# Side-chain swaps in a nanobody against a PTS EIIB type-2 domain-containing protein

Target, a PTS EIIB type-2 domain-containing protein from the Terrabacteria group: MSKEIKILSVCGSGTVTSSMVANMLIDMFTDEGYSVKAVETMPSEMETICAREKFDLIAHASPISDNYGIPALSSIGLITGMGVDEFKEKALNIFHDAGK

Starting binder, a nanobody (VHH): QLQLVESGGGLVQPGGSLRLSCEASGFTFSISVEGWYRQAPGKQRELVAFILSDGFTYYADSVKGRFTISRDNAKNTVYLQMNSLRPEDTAIYYCAKVVFSSERYYRNNTLYWGKGTPVTVSS

Backbone model:
């Protein structure tokens, strides 16, 4: 059985950019053998969503003021195409440290 | 055939303004990121700002509040309005465009660069 991960993808842009980043996250970690769920949100909605759901990672393309005790990484590199490998490495370490 | 052509660089006094333009030609992809990078002598190229096709914008902390990126889709041109310029903004400014395939977003993108336009901020 594949291990499951749930990622909160934070973007303050329109739906095309937000879905693009979420699909990148799904593709990236599906390639590593995970069962991936990516939930899209805006910074203003994070408190509400984090109160109701648990996440393994926050991936944020917009500035955030609080990570609510969840490991967080900037996902800007996925958009620029620069630093993608570094993002993936850091996220995998976070998952492995959490037993995933 | 795919080209990015920058213009609008030059010499300006501290506190002055410049407007950079980047005209793109030959691109047919629907999802892209367009932006500006800069490289000062002896330093690595750094991201300044970018804009996505849906209007999402990003600015480096060093330029927030002073620089504004915008797009004119009819002219296929991206602009960087640079206000309150400082000597530290001196660099060659490069237009860049990242184009994404809808099939495998994080693996199937292509980065295009312009040739650069120099900006010097000096008294």
């Amino acid at each position: 059985m594949s291990k499951e991960i749930k990622i909160l993808s934070v973007c303050g842009s329109g739906t095309v950019t937000s879905s693009m980043v979420a699909n990148m996250l799904i593709d990236m970690f599906t390639d590593e053998g995970y069962s991936v769920k990516a939930v899209e949100t805006m910074p203003s909605e994070m408190e509400t969503i984090c109160a109701r759901e648990k996440f393994d990672l926050i991936a944020h393309a917009s500035p955030i003021s609080d990570n609510y005790g969840i490991p967080a990484l900037s996902s800007i590199g996925l958009i620029t195409g620069m630093g993608v490998d570094e993002f993936k490495e850091k996220a995998l370490n976070i998952f492995h440290d959490a037993g995933k | 055939q795919l080209q990015l052509v920058e213009s609008g660089g030059g010499l300006v006094q501290p506190g002055g303004s410049l407007r950079l333009s980047c005209e793109a030609s030959g691109f047919t992809f629907s999802i892209s990121v367009e932006g500006w990078y800069r490289q000062a002598p002896g330093k690595q190229r750094e991201l300044v700002a970018f804009i996505l096709s849906d209007g999402f914008t990003y600015y480096a902390d060093s330029v927030k509040g002073r620089f504004t990126i915008s797009r004119d889709n009819a002219k296929n041109t991206v602009y960087l309005q640079m206000n309150s310029l400082r000597p530290e903004d001196t660099a060659i400014y490069y237009c860049a465009k990242v184009v994404f395939s809808s099939e495998r977003y994080y693996r199937n993108n292509t980065l295009y660069w312009g040739k650069g336009t120099p900006v010097t901020v000096s008294s």

The site is largely helical and nonpolar. The binder's CDR2 meets the target around Gly14, Thr17, Ile76 and Ile79, while CDR3 lies along target Met20, Met24 and the acidic Asp27 and Asp31. Framework residues Tyr37 and Trp113 rest against target Met82. Numbering is sequential along each chain and follows no antibody scheme.

All structures and binding effects described here are computed predictions, not laboratory measurements.

## 1. Leu52→Val and Leu111→His

In this model, Leu52→Val with Leu111→His appears to leave the binder far better at binding the target. In CDR3, Leu111 only leans on target Met82. Histidine keeps that contact and hydrogen-bonds to the backbone of target Thr80 and Gly81, which a leucine side chain cannot do. In CDR2, the shorter Val52 draws back from target Thr17 and Ile79. The new bonds are the likelier explanation, though neither swap is tested alone. This becomes the working design.

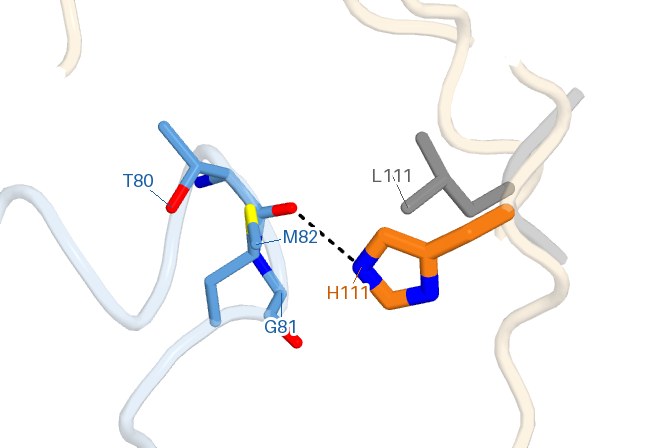
Leu111→His beside target Thr80, Gly81 and Met82, with the old side chain gray, the new one orange and target residues blue. Throughout, dashed lines are the polar contacts of just the one model drawn; the description keeps to bonds found in a majority of the models.

## 2. Val52→Met, Phe56→Gly and Tyr58→Trp

For binding to the target, these CDR2 swaps are predicted to be strongly detrimental. Glycine removes the Phe56 ring that covers target Cys11, Thr17 and Ala61, and binder Asp54 slips off target Gly14. Met52 restores contact with target Thr17 and Ile79, and Trp58 stays on target Ile76, so the missing ring is the main suspect.

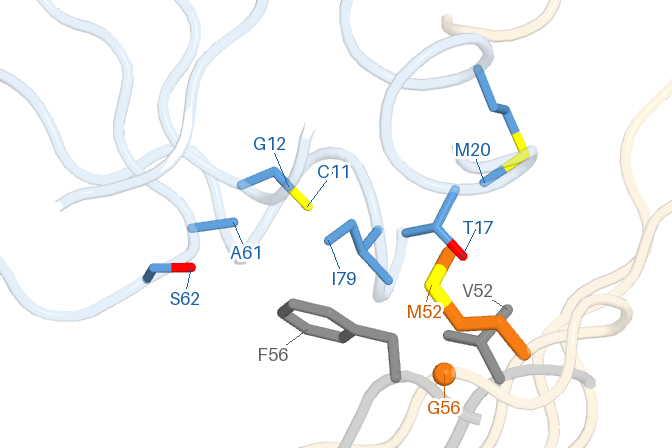
Phe56→Gly and Val52→Met near target Cys11, Thr17, Ala61 and Ile79.

## 3. Tyr106→Ile and His111→Glu

This variant of the working design loses predicted affinity. In CDR3, Tyr106 spans target Met24, Asp27 and Met28 and hydrogen-bonds to Asp31, whereas isoleucine reaches only Met24. Glu111 gives up histidine's backbone bonds, and binder Arg107 loses its salt bridge to target Asp31. Either swap could contribute, and neither is kept.

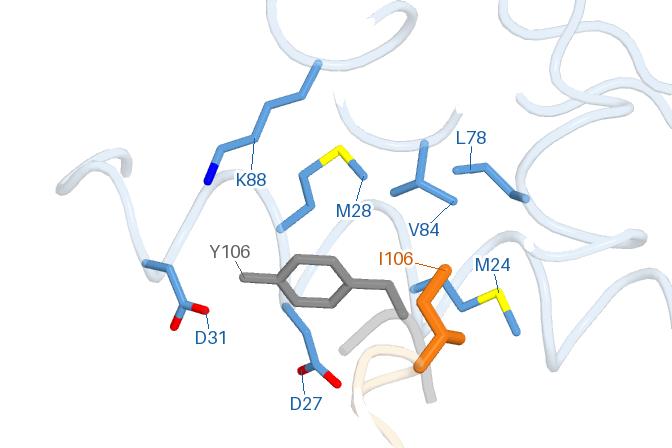
Tyr106→Ile near target Met24, Asp27, Met28 and Asp31.

## 4. Glu34→Thr and Phe100→Tyr

This variant is expected to bind the target about equally well. Tyr100 keeps the CDR3 ring on target Met20 and Met24, and its hydroxyl adds hydrogen bonds to the backbone of Leu78, Ile79 and Gly81. Losses nearby may offset this: binder Arg104 parts from target Asp31, and binder Tyr105 from both methionines. Position 34 in CDR1 makes no lasting contact either way. The working design is unchanged.

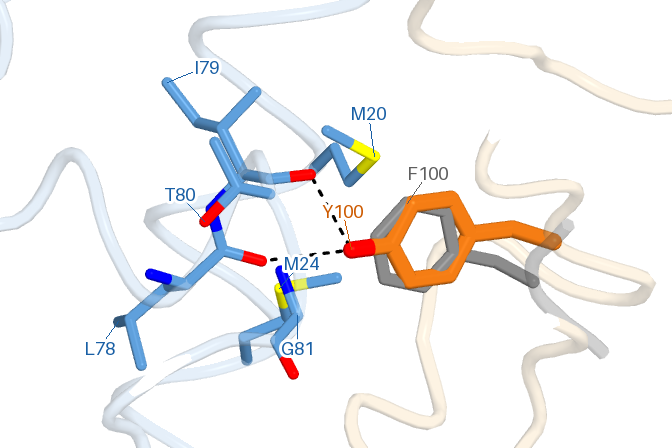
Phe100→Tyr among target Met20, Met24, Leu78, Ile79 and Gly81.

## 5. Asp54→Thr and Tyr106→His

If the binder undergoes these swaps, its complex is predicted to form far less readily. In the working design, Asp54 of CDR2 hydrogen-bonds to the target's Thr17 side chain and the backbone of Val16 and Thr17. These lie at the start of a helix, where exposed backbone NH groups suit a carboxylate. Neutral, branched threonine plausibly fits poorly, but Tyr106 changes too, and the variant cannot be placed reliably enough to read new contacts.

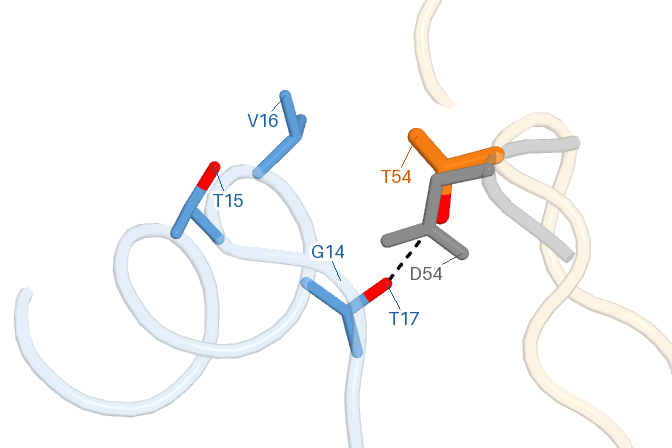
Asp54→Thr beside target Gly14, Val16 and Thr17.

## 6. Val98→His and Tyr106→His

Per the model, this pair probably leaves recognition of the target intact. His106 holds none of tyrosine's contacts, but His98 adds a hydrogen bond to the backbone of target Thr80. Binder Glu103 also bonds to target Asn23, and binder Arg104 pairs with target Asp27. These gains may balance the loss. Tolerance of His106 here points toward Asp54→Thr as the larger problem in design 5. Neither swap is carried forward.

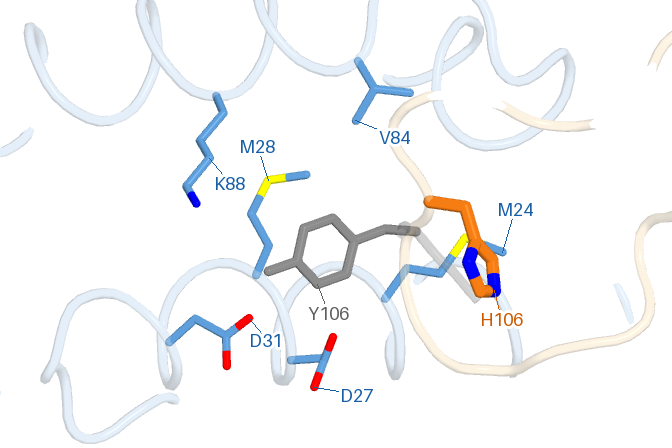
Tyr106→His near target Met24, Asp27, Met28 and Asp31.

## 7. Glu103→Asp and Tyr106→Glu

In this model, these CDR3 swaps appear to leave the binder worse at binding the target. Glu106 abandons the helix surface that tyrosine covers, perhaps repelled by target Asp27 and Asp31, and binder Arg107 loses its salt bridge. Asp103 gains a hydrogen bond to target Asn23, and binder Tyr105 takes over much of the vacated surface, but this apparently falls short.

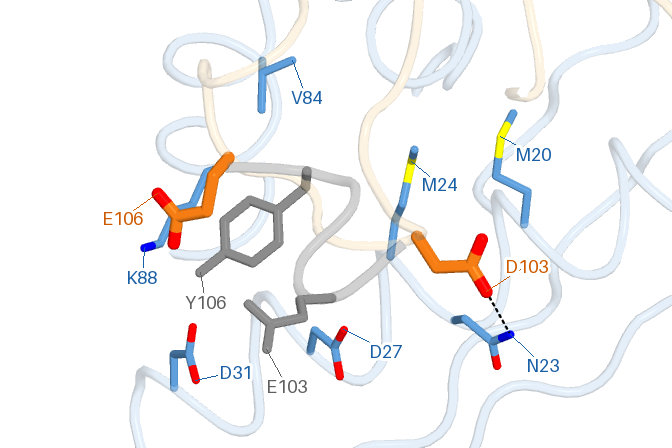
Tyr106→Glu and Glu103→Asp near target Asn23, Met24, Asp27 and Asp31.

## 8. Val52→His, Asp54→Gln and Tyr58→Ile

For modelled binding, these CDR2 swaps are severely detrimental. No dependable arrangement of the complex emerges, so only the old contacts offer clues. Glutamine is longer than Asp54 and lacks the charge that suits the helix start at target Val16 and Thr17. Histidine adds bulk nearby, and isoleucine replaces the ring lying on target Ile76. Their effects cannot be separated.

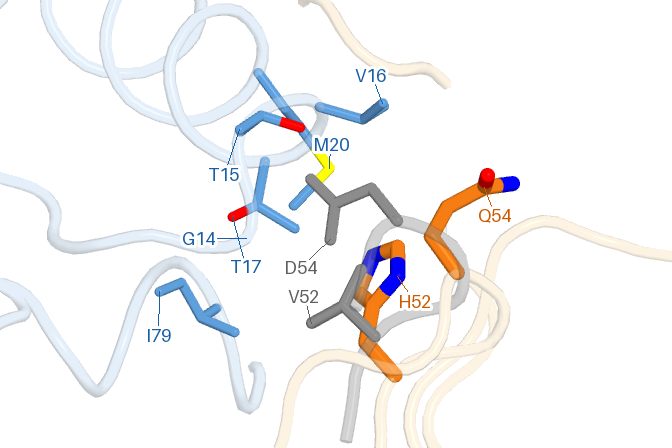
Asp54→Gln and Val52→His near target Gly14, Val16, Thr17 and Ile79.

## 9. Ser53→Thr, Thr57→Ile, Phe100→Tyr and Asn109→Arg

This variant gains predicted affinity. Tyr100 again stays on target Met20 and Met24 while bonding to the backbone of Leu78 and Ile79. Arg109 settles against target Gly81, which asparagine only grazes. CDR2 positions 53 and 57 remain off the target, although neighboring Phe56 now reaches target Ile79. Since Tyr100 brings no net gain in design 4, the benefit seems to depend on the combination. All four swaps join the working design.

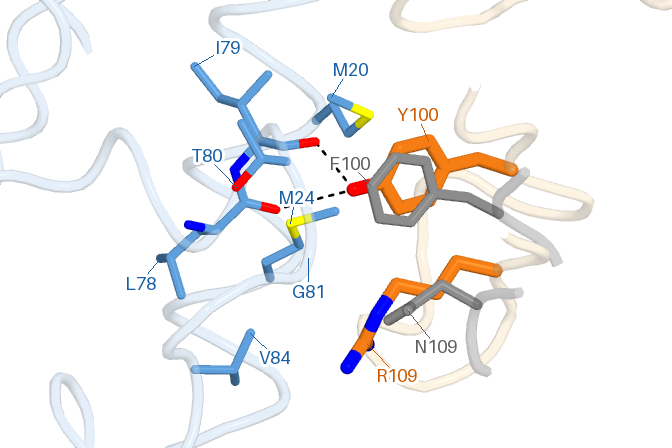
Phe100→Tyr and Asn109→Arg near target Met20, Met24, Leu78, Ile79 and Gly81.

## 10. Val33→Phe, Phe50→Gln, Tyr100→Val and His111→Ile

This variant is expected to bind the target far worse. Its position on the target is uncertain, but every swap alters an existing contact. Phenylalanine may crowd target Ile79 where Val33 of CDR1 fits, and Gln50 puts a polar group in place of the ring covering target Ile76, Ile79 and Thr80. Val100 lacks tyrosine's ring and hydroxyl, while Ile111 changes the shape facing target Gly81 and Met82.

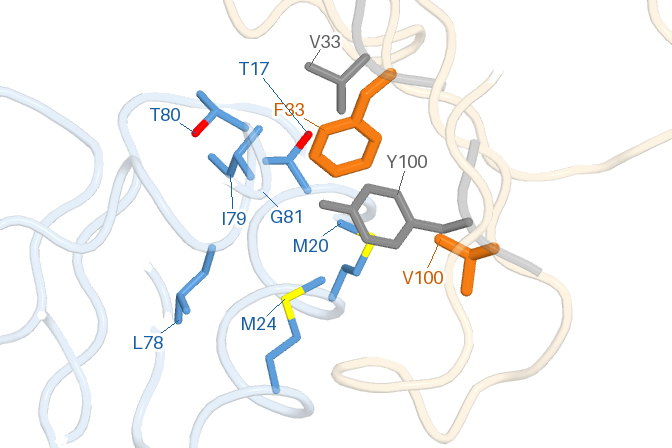
Tyr100→Val and Val33→Phe near target Met20, Met24, Leu78 and Ile79.

## 11. Phe56→Leu and Tyr58→Val

With these swaps, the modelled complex forms much less readily. Phe56 touches target Cys11, Thr17, Ala61 and Ile79, but leucine retains only Thr17. Val58 scarcely reaches target Ile76, on which tyrosine rests. Both replacements are nonpolar, which suggests that this face of CDR2 needs the breadth of aromatic rings as well as hydrophobicity.

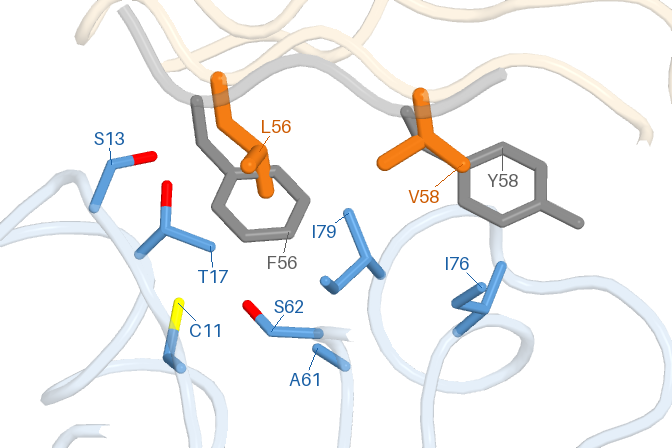
Phe56→Leu and Tyr58→Val near target Cys11, Thr17, Ala61, Ile76 and Ile79.

## 12. Phe50→Val, Tyr106→His and Arg109→Met

Per the model, these swaps probably impair recognition of the target. The small Val50 loses target Ile76 and only brushes Ile79 and Thr80. His106 gives up tyrosine's hold on target Met24, Asp27, Met28 and Val84. Met109 keeps target Gly81 and adds Met24, but this and other gains seem insufficient to replace the two larger rings.

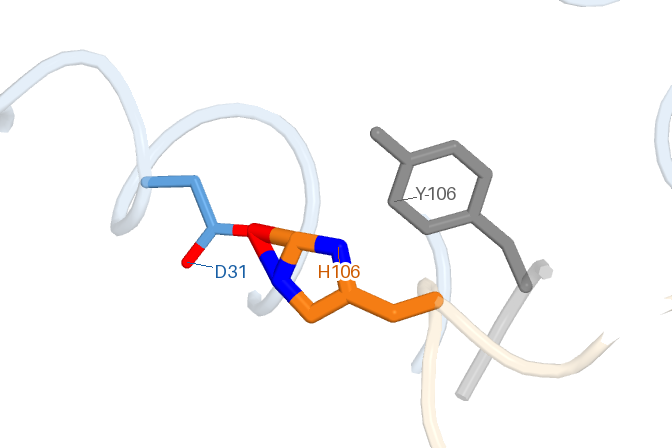
Tyr106→His near target Asp31, with the old binder superimposed on the new pose.

## 13. Phe50→Gln and Tyr58→Asp

In this model, this pair appears to leave the binder much worse at binding the target. Both original rings lie on target Ile76, and Phe50 also covers Ile79 and Thr80. An amide and a carboxylate are costly to bury on such a nonpolar patch. That explanation remains an inference, because the variant has no trustworthy bound structure.

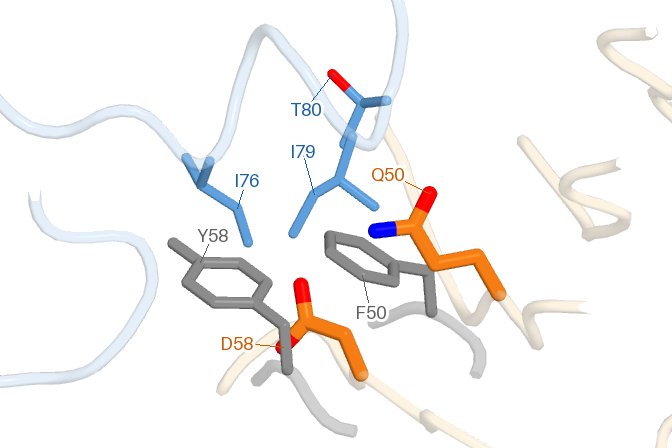
Phe50→Gln and Tyr58→Asp beside target Ile76, Ile79 and Thr80.

## 14. Ser30→Asp, Val52→Ala, Tyr105→Leu and Asn108→Gly

For predicted binding, this set is strongly detrimental, and the contacts do not explain why. Positions 30 and 108 stay off the target, and Ala52 loses only a faint touch on target Ile79. Leu105 even gains target Met20 and Met24, where the working design's Tyr105 has no stable contact. Elsewhere, binder Ile31 leaves target Val16.

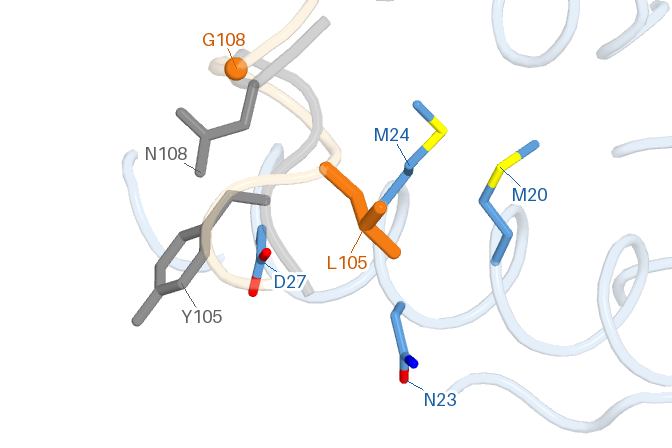
Tyr105→Leu and Asn108→Gly with target Met20, Asn23, Met24 and Asp27.

## 15. Phe56→Tyr, Tyr100→Met and His111→Asn

This variant loses a great deal of computed affinity. Tyr56 gains target Ser13 and a hydrogen bond to the backbone of Ala61, but leaves Ile79. Met100 keeps only target Met20, losing Met24 and the backbone bonds. Asn111 no longer sits firmly on target Gly81 and Met82. The CDR3 losses offer a plausible cause, although Tyr56 cannot be cleared.

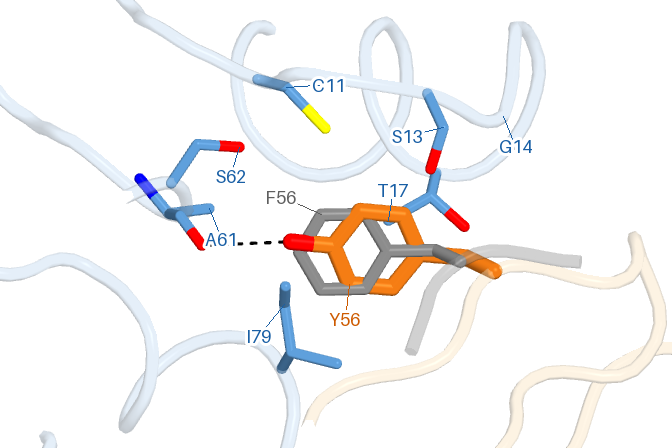
Phe56→Tyr among target Cys11, Ser13, Thr17, Ala61 and Ile79.

## 16. Tyr58→Arg, Arg107→His and Arg109→Thr

This variant is predicted to bind the target far worse. Arg58 trades tyrosine's contact with target Ile76 for hydrogen bonds to Ser62 and the Ala61 backbone. His107 touches target Val84 but loses the salt bridge to Asp31, and Thr109 falls away from target Gly81. The new hydrogen bonds apparently do not repay the lost nonpolar contact and charge pairing.

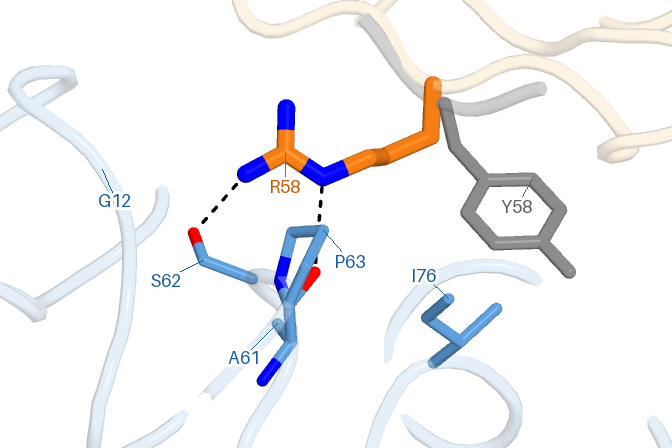
Tyr58→Arg near target Ala61, Ser62 and Ile76.

## 17. Phe29→Tyr, Glu34→Thr and Ser101→Asp

If the binder undergoes these swaps, its complex is expected to form more readily. None of these CDR1 and CDR3 positions holds a contact with the target before or after, so the effect is presumably indirect, perhaps through loop shape. Binder Tyr37 regains target Met82, and binder Arg107 adds a salt bridge to target Asp27, while binder Asp54 and Arg109 lose some packing. All three swaps are kept.

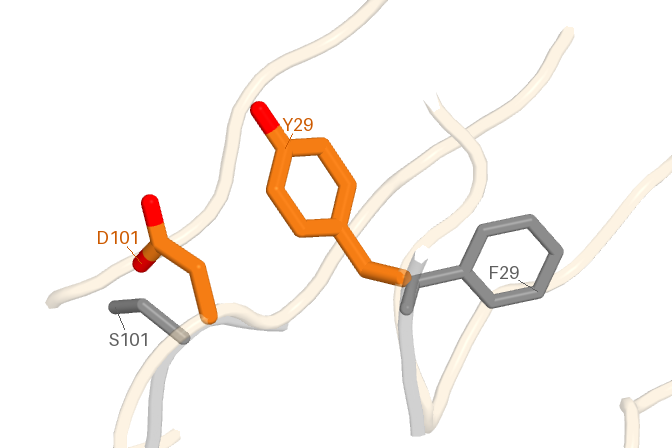
Phe29→Tyr and Ser101→Asp, with no target residue near enough to be drawn.

## The resulting design and what the target favors

Design 17 is the best overall, with predicted binding far better than the start. It carries Phe29→Tyr, Glu34→Thr, Leu52→Val, Ser53→Thr, Thr57→Ile, Phe100→Tyr, Ser101→Asp, Asn109→Arg and Leu111→His.

Final sequence: QLQLVESGGGLVQPGGSLRLSCEASGFTYSISVTGWYRQAPGKQRELVAFIVTDGFIYYADSVKGRFTISRDNAKNTVYLQMNSLRPEDTAIYYCAKVVYDSERYYRNRTHYWGKGTPVTVSS

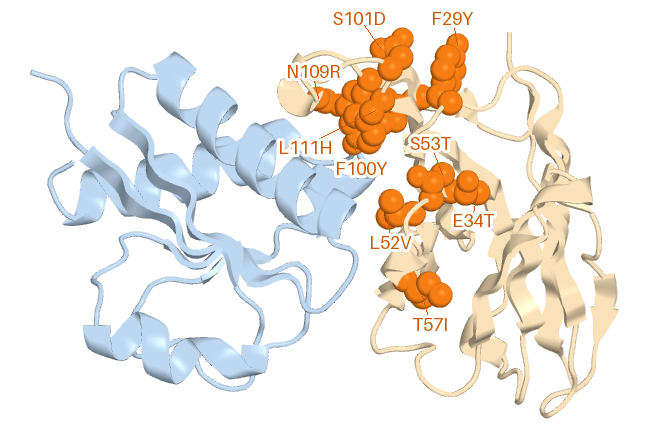
The final complex, with the target pale blue, the binder pale orange and side chains that differ from the start as orange spheres.

Because every design combines swaps, preferences at single positions are inferred. In CDR2, the predictions favor aromatic Phe50, Phe56 and Tyr58 over the target surface around Cys11, Ile76 and Ile79. They also favor Asp54 at the helix start formed by target Val16 and Thr17, with valine nearby at binder position 52.

In CDR3, they favor rings that also hydrogen-bond, with Tyr100 and His111 engaging the target backbone from Leu78 to Gly81. Binder Tyr106 covers target Met24 and Met28, although its loss is tolerated alongside His98. Binder Arg107 supplies positive charge for target Asp27 and Asp31.

The predictions disfavor small or strongly polar replacements for the CDR2 rings, loss of the Asp54 carboxylate, and glutamate at binder position 106 or 111. New hydrogen bonds appear most useful against this target when the existing nonpolar contacts are preserved.